Nanobody edits against the chemotaxis protein CheW

A glutamine on a strand of CheW stood out in this site, offering hydrogen bonds through both its backbone and its side chain. Around it lay hydrophobic residues, with glutamates and arginines close by. The target was CheW from Bacillota, and the binder was a 126-residue nanobody. Every structure, and every gain or loss in binding, was a computational estimate rather than a measurement.

Target sequence: MAERQYVIFKLCGEEYGVAIQHVQEITEYKQATSVPNVPDFIEGIINLRGNITPIVSLKKKFNLQEKEIKESNRIIIINLMDKQVGFIVDDASQVLTMDEKQIENPPELLTGIERQYIIGIGKVDEKIIILLDLEKILTEKEKQEIQAM

Starting binder: EVQLVESGGGVVQPGGSLRLSCAASGFTVGSSFMYWYRQAAGIERELIASIFDDGTILYVDSVKGRFTISRDNSENTMYLQMNSLRAEDTGLYYCARFGPFEDGGRPDPFEFRKYWGQGTLVTVSS

In silico complex, binder last:
């Protein structure tokens, strides 16, 4: 893994990163229209300039402490299987470059919380940043459900 | 209005060279985060090179030492010099810019969008 650029976002005070390669857009929160018969972490859909875009709550997907979604929240738009998917985050305003030497394997103690989503742990300026593969956060079944929406 | 127009693609033999251009309008290349991506058939677009406003240049391992990204601020154009081309370099090459929304209003400092060109085709075959 050579040097890569990551969009840095926050969930419940912790910092996460996603490879900028996959990021299409970062935009302000928009209230999603609810869709029946979807998993709880699917907030619904929005119309983003003519594109019907499903919106995923990372807090719900990760079983984190849920707080009311505020207008200060952001949505990170990722291109996935010819479709855009939005992920609700607390904040997203920074891009960092990380060298593979700054990225460590996740600790063994995290094996119980979906290690398949985690690319690694970045260490930058005394900060710990959890690097995520947002494409892997959704199961193949969940991706199919989103594609059908 | 942000526009990106790629050119310079073509058919070349293995070991050959091509130079791609990305002509930009509606923003300044020298003050932007600029990227080259490529897409082989049946595969997601992959980032291959970037050049930042401060001059930082990054390459993925598969192109390092063979490809060179550069820019000419007087022409508002980014370039990708591709040497020692291989069959696996075949694909549609896109330039991209990641930055604030450009719709005539004041950009929100927390609203960013990636803008894409139409792509230029590179075919490496004997």
């Amino acid at each position: 893994m050579a040097e890569r650029q990551y969009v840095i976002f926050k969930l419940c005070g912790e910092e996460y990163g996603v490879a900028i390669q996959h990021v299409q857009e970062i935009t302000e929160y928009k209230q999603a229209t609810s869709v029946p018969n979807v998993p709880d972490f699917i907030e619904g859909i929005i119309n983003l300039r003519g594109n019907i875009t499903p919106i995923v709550s990372l807090k719900k997907k990760f079983n984190l402490q849920e707080k009311e979604i505020k207008e200060s929240n952001r949505i990170i738009i990722i291109n996935l299987m010819d479709k855009q998917v939005g992920f609700i985050v607390d904040d997203a305003s920074q891009v960092l470059t990380m060298d593979e030497k700054q990225i460590e394997n996740p600790p063994e103690l995290l094996t119980g919380i979906e290690r398949q989503y985690i690319i690694g742990i970045g260490k930058v300026d005394e900060k710990i940043i959890i690097l995520l593969d947002l494409e892997k956060i959704l199961t193949e079944k969940e991706k199919q459900e989103i594609q059908a929406m | 209005e942000v526009q990106l127009v790629e050119s310079g693609g073509g058919v070349v033999q293995p070991g050959g060279s091509l130079r791609l251009s990305c002509a930009a309008s509606g923003f300044t290349v020298g003050s932007s985060f600029m990227y080259w991506y490529r897409q082989a058939a049946g595969i997601e677009r992959e980032l291959i090179a970037s050049i930042f406003d401060d001059g930082t240049i990054l390459y993925v391992d598969s192109v390092k030492g063979r490809f060179t990204i550069s820019r000419d601020n007087s022409e508002n154009t980014m370039y990708l010099q591709m040497n020692s081309l291989r069959a696996e370099d075949t694909g549609l090459y896109y330039c991209a810019r990641f930055g604030p929304f450009e719709d005539g209003g004041r950009p929100d400092p927390f609203e960013f969008r990636k803008y894409w060109g139409q792509g230029t085709l590179v075919t490496v075959s004997s």

Numbering ran sequentially along each chain, without an antibody scheme. The glutamine was target Q24, and the binder's CDR3 lay along its strand, while CDR1, CDR2 and framework residues met target Q5, Q21, V95 and their neighbours. Each mutant was made from and compared with the reference, meaning the best design so far, initially the starting binder.

With K114->Y in CDR3, predicted affinity for the target decreased. The lysine had hydrogen-bonded to the backbone of target I20, Q21 and V23, while its own backbone paired with Q24. The mutant could not be placed reliably, so its contacts were unknown. A lysine's flexible, charged tip suits a cluster of backbone carbonyls, and a rigid tyrosine probably could not take over that role.

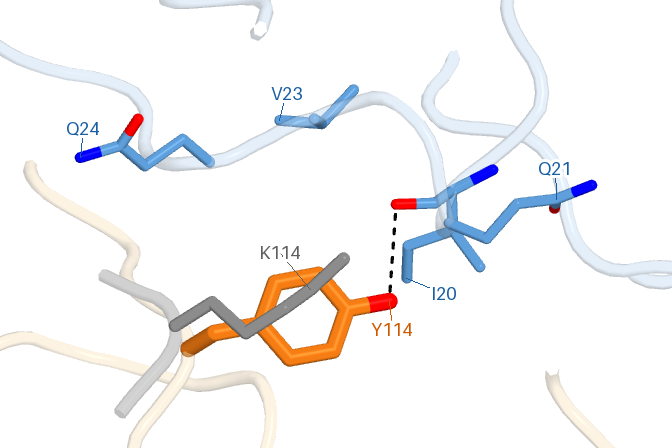
Binder edit K114->Y beside target I20, Q21, V23 and Q24, with the old side chain gray, the new one orange and target residues blue. Each close-up shows one of several predicted models, with close polar atoms joined by dashes; the description keeps to bonds found in a majority of the models.

L58->K in CDR2 left the nanobody a weaker predicted binder. The leucine had rested against target E3, Q5 and T97. Although a lysine might have paired with E3, no dependable arrangement of the complex emerged, suggesting that compact packing was worth more here than an opposite charge.

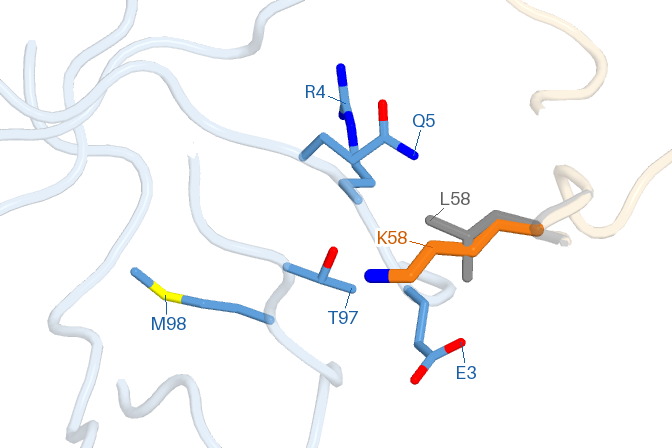
L58->K laid onto the reference's pose, with target E3, R4, Q5, T97 and M98.

Once F110->Y was made in CDR3, binding was expected to decrease relative to the reference. The phenylalanine had lain against target S93, and the mutant's position on CheW was uncertain. Tyrosine adds only a hydroxyl, which may have lacked room or a partner, but the contacts did not settle the cause.

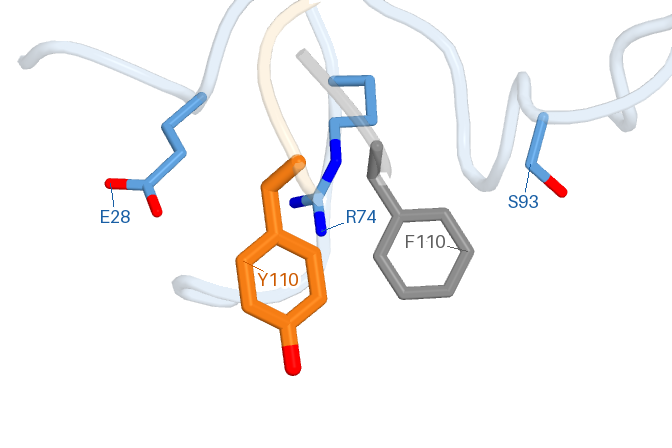
F110->Y with target E28, R74 and S93.

Predicted affinity for the F98->L/R113->Y mutant went down. Binder F98 had covered the hydrophobic patch of target I20, V23 and I26, and binder R113 had formed a salt bridge with target E25. The new complex was too uncertain to read. Leucine offers less surface and tyrosine has no positive charge, so either CDR3 edit, or both, could have been responsible.

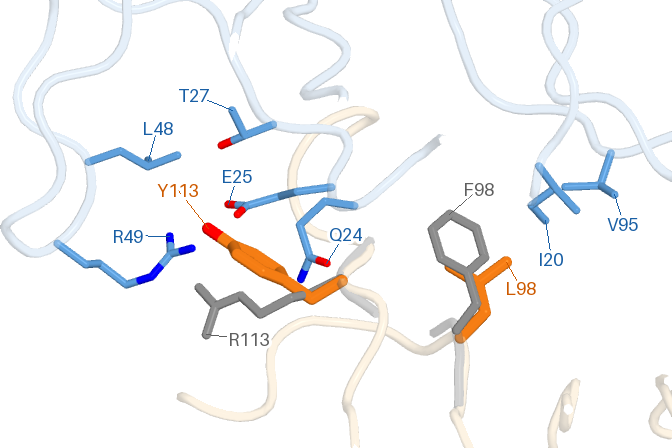
F98->L/R113->Y laid onto the reference's pose, with target I20, Q24, E25, T27, L48, R49 and V95.

Given R113->D, the nanobody was predicted to bind worse. The arginine had touched both target E25, which attracted it, and target R49, which shared its charge. Aspartate reversed those charge relationships, and the mutant found no convincing placement. Any attraction to R49 apparently failed to make up for facing E25 with another acid.

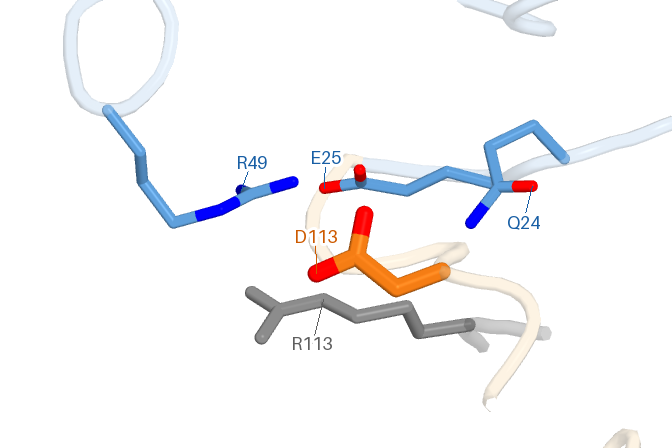
R113->D laid onto the reference's pose, with target Q24, E25 and R49.

Taken alone, R113->H was expected to bind less tightly than the reference. Its contacts could not be established either. Histidine is shorter than arginine and mostly neutral, making it a poor salt-bridge partner for target E25. The replacements at this position together suggested a need for both reach and positive charge.

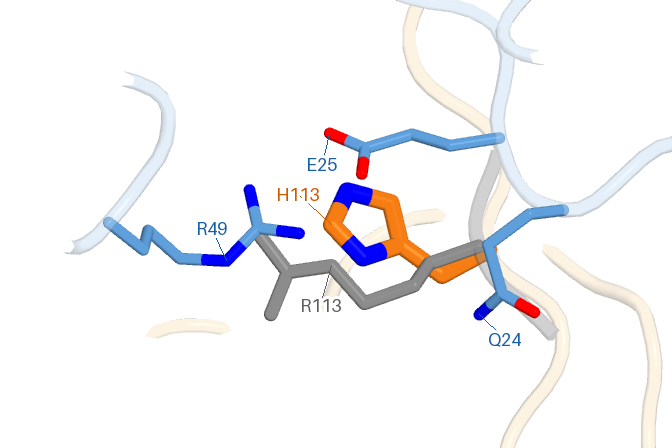
R113->H with target Q24, E25 and R49.

With L58->N/F112->P, computed affinity decreased. Binder L58 had supplied packing around target E3, Q5 and T97, and binder F112 had made a main-chain hydrogen bond with the backbone of target I26. No trustworthy complex resulted. Proline lacks an amide hydrogen and tends to disrupt strand pairing, while asparagine gives up hydrophobic surface, but their effects could not be separated.

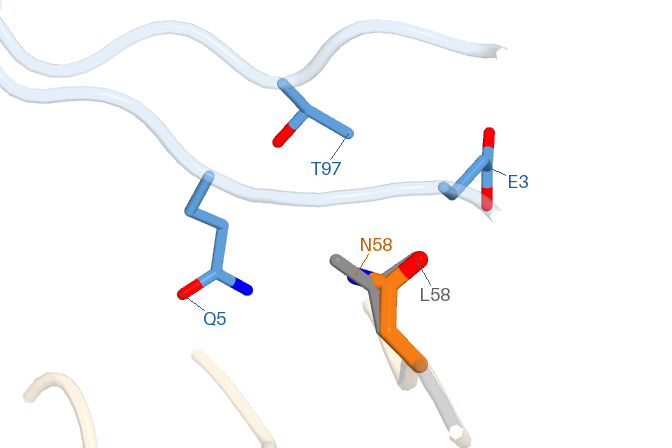
The L58->N edit laid onto the reference's pose, with target E3, Q5 and T97.

E111->A in CDR3 left the nanobody a stronger predicted binder. The glutamate had leaned on target T27 with its negative charge close to target E28. Alanine only grazed target I26, and elsewhere binder S50 lost its hydrogen bond to target Q5, as L58 lost its packing on that residue. Relief of charge repulsion probably outweighed these losses. This mutant became the reference.

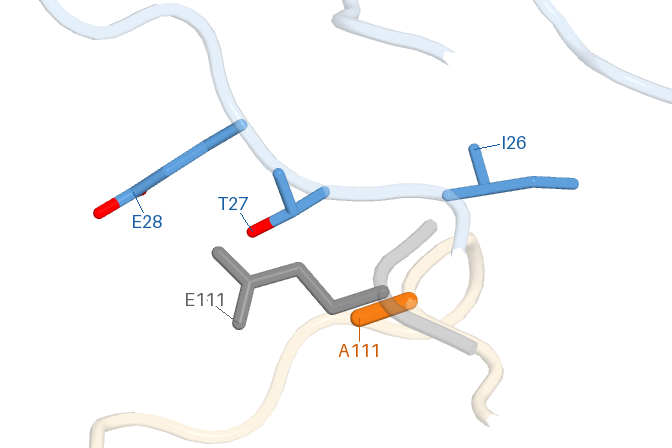
E111->A with target I26, T27 and E28.

Once F101->N was made in CDR3, binding was expected to fall relative to the new reference. There, the phenylalanine had sat against target E25, whereas asparagine merely brushed E25 and R49. Binder D103 gained a salt bridge with target R49, but binder R113 lost its bridge with E25. The new pairing seemingly did not repay the lost packing and the old pairing.

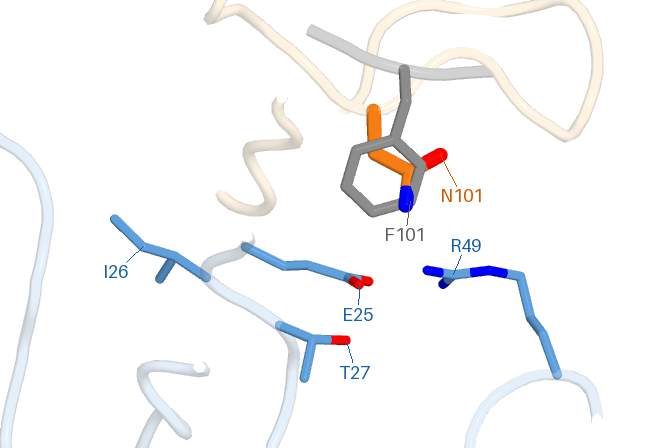
F101->N with target E25, I26, T27 and R49.

Predicted affinity for the D108->I mutant went up sharply. This CDR3 aspartate had formed a salt bridge with target R74, but it had also sat near the like charge of target E28. Isoleucine gave up the bridge and packed against E28. The backbone of binder P109 gained a hydrogen bond to R74, and binder F110 left R74 while gaining contact with target I26 and A92. Removing another acid near E28 plausibly let the loop settle better. The edit joined E111->A in the reference.

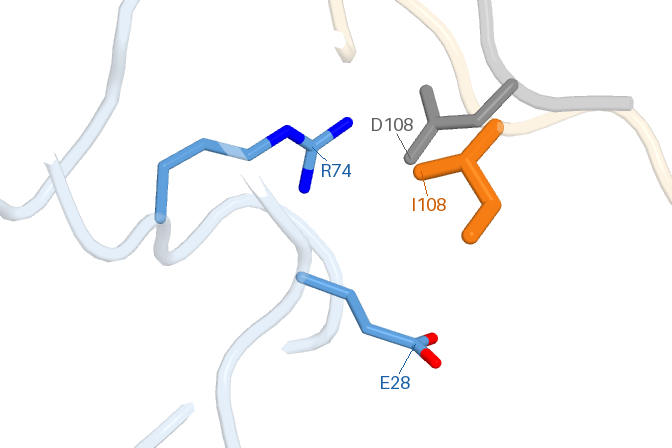
D108->I with target E28 and R74.

Given F101->I, the nanobody was predicted to bind worse. Isoleucine still lay against target E25, as phenylalanine had, and the backbone of binder F110 gained a hydrogen bond to target R74, so the contacts did not explain the decline. Since polar and aliphatic replacements both fared worse, the broad aromatic ring may itself have mattered.

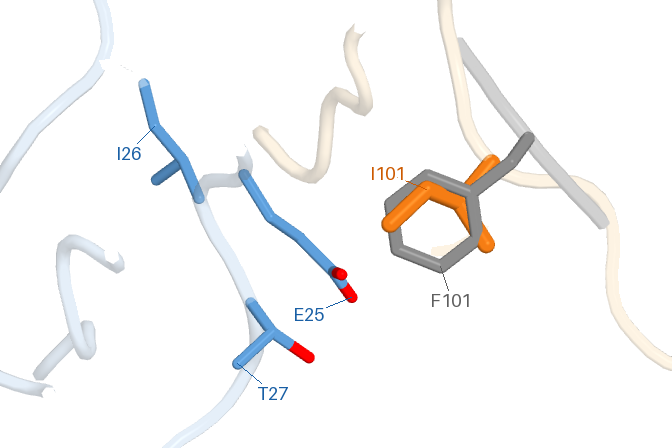
F101->I with target E25, I26 and T27.

Taken alone, A111->L was expected to bind far less tightly than the reference. Alanine had made only glancing contact with target I26, and with leucine the binder had no well-defined position on CheW. The larger side chain may have crowded the loop against the target strand. Size, as well as charge, could therefore have counted against the original glutamate.

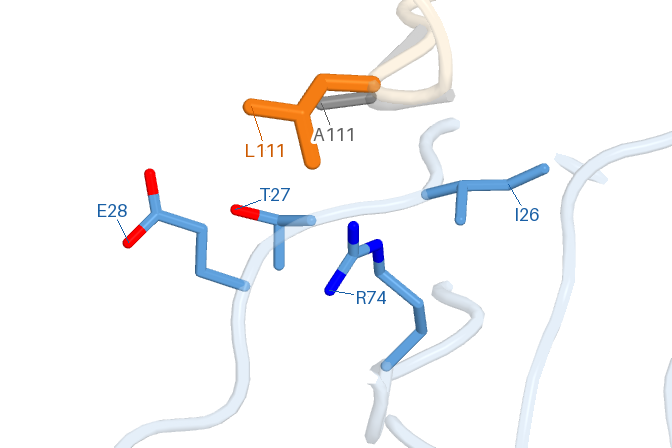
A111->L with target I26, T27, E28 and R74.

With K114->W, predicted affinity decreased. The reference's lysine had hydrogen-bonded to the backbone of target I20 and V23 and paired its main chain with Q24. Tryptophan packed against I20 and Q24, but of those bonds it kept only the one to V23. Binder Y37 and L47 lost their contacts with target Q21, while binder S50 regained its bond to target Q5 and binder F52 reached target V95. Added bulk apparently could not replace the lysine's polar network.

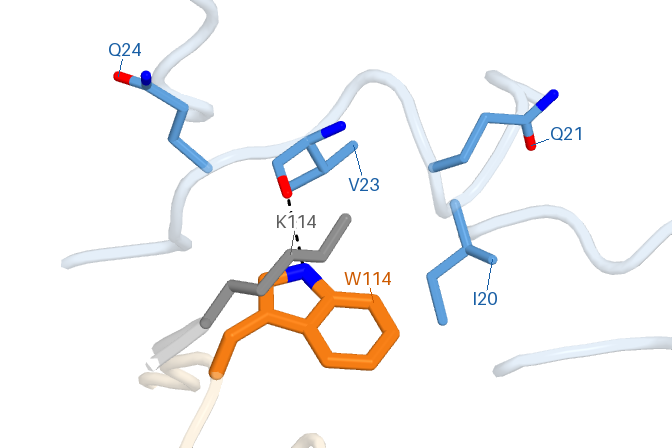
K114->W with target I20, Q21, V23 and Q24.

F52->L/F110->G left the nanobody a stronger predicted binder. In CDR2, leucine rested on target Q5 as phenylalanine had. Binder F110 had spread across target I26, A92, S93, Q94 and V95, whereas glycine only skimmed I26, R74 and A92. Meanwhile binder F112 gained packing on I26, and framework E44 gained a hydrogen bond to the backbone of target M81. Glycine may have freed the loop to rearrange, but neither edit was tested alone, so neither could take the credit. Both were carried into the reference.

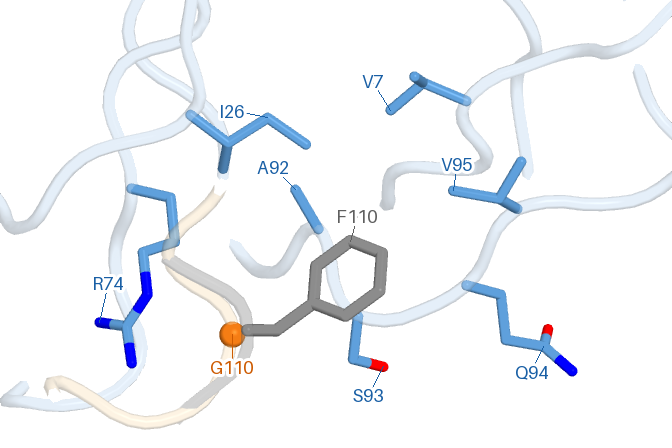
The F110->G edit with target V7, I26, R74, A92, S93, Q94 and V95.

Once K114->A was made, binding was expected to drop far below that of the reference. Alanine could not supply the lysine's side-chain bonds to the backbone of target I20 and V23, and no credible binding geometry emerged. With a small residue and two aromatics all faring worse, the likeliest requirement was lysine's long reach and hydrogen-bonding tip.

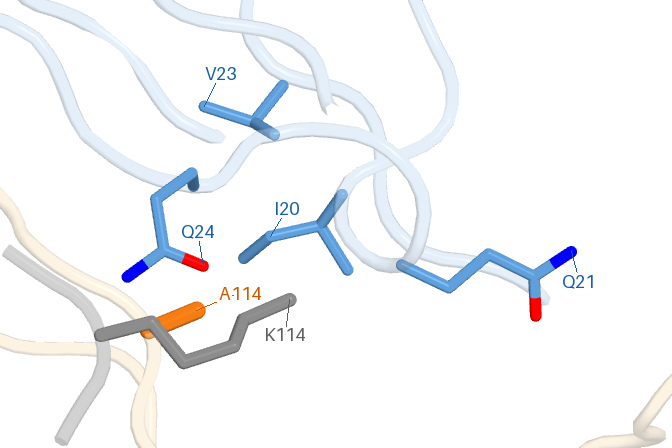
K114->A with target I20, Q21, V23 and Q24.

The best design overall carried F52->L/D108->I/F110->G/E111->A. It was predicted to bind far better than the starting binder, and its interface was modelled with confidence.

Final binder: EVQLVESGGGVVQPGGSLRLSCAASGFTVGSSFMYWYRQAAGIERELIASILDDGTILYVDSVKGRFTISRDNSENTMYLQMNSLRAEDTGLYYCARFGPFEDGGRPIPGAFRKYWGQGTLVTVSS

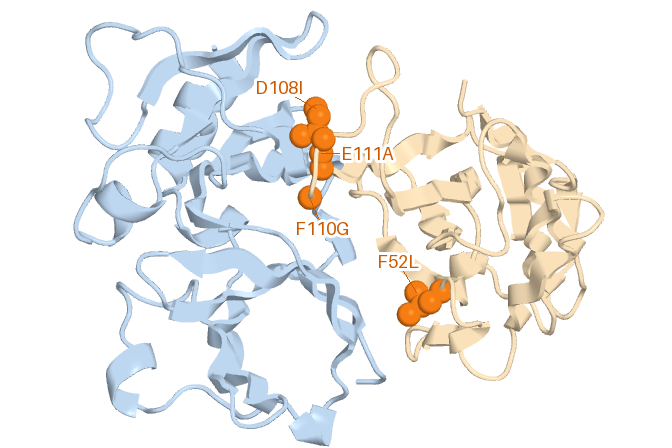
The whole final complex, with the target pale blue, the binder pale orange and side chains that differ from the start as orange spheres.

The predictions favored a binder whose CDR3 paired with the target strand, through the backbone of F112 at target I26 and of K114 at target Q24. They favored lysine at 114 for the target's backbone, arginine at 113 for target E25, and phenylalanine at 101 beside that same glutamate. Binder F98 covered the hydrophobic patch of I20, V23 and I26, though neither it nor F112 was edited alone. Leucine suited position 58, against target E3 and T97. Binder F33, Y35, Y37, L47 and W116 also held the interface, but went untested.

Near target E28, the predictions favored uncharged side chains: isoleucine at binder position 108 and a small alanine at 111. Leucine at 52 and glycine at 110 were supported only as a pair. The things to avoid were acids near E28, bulk at 111, tyrosine at 110, lysine at 58, and giving up binder F101, R113 or K114, with proline at 112 suspect on chemical grounds.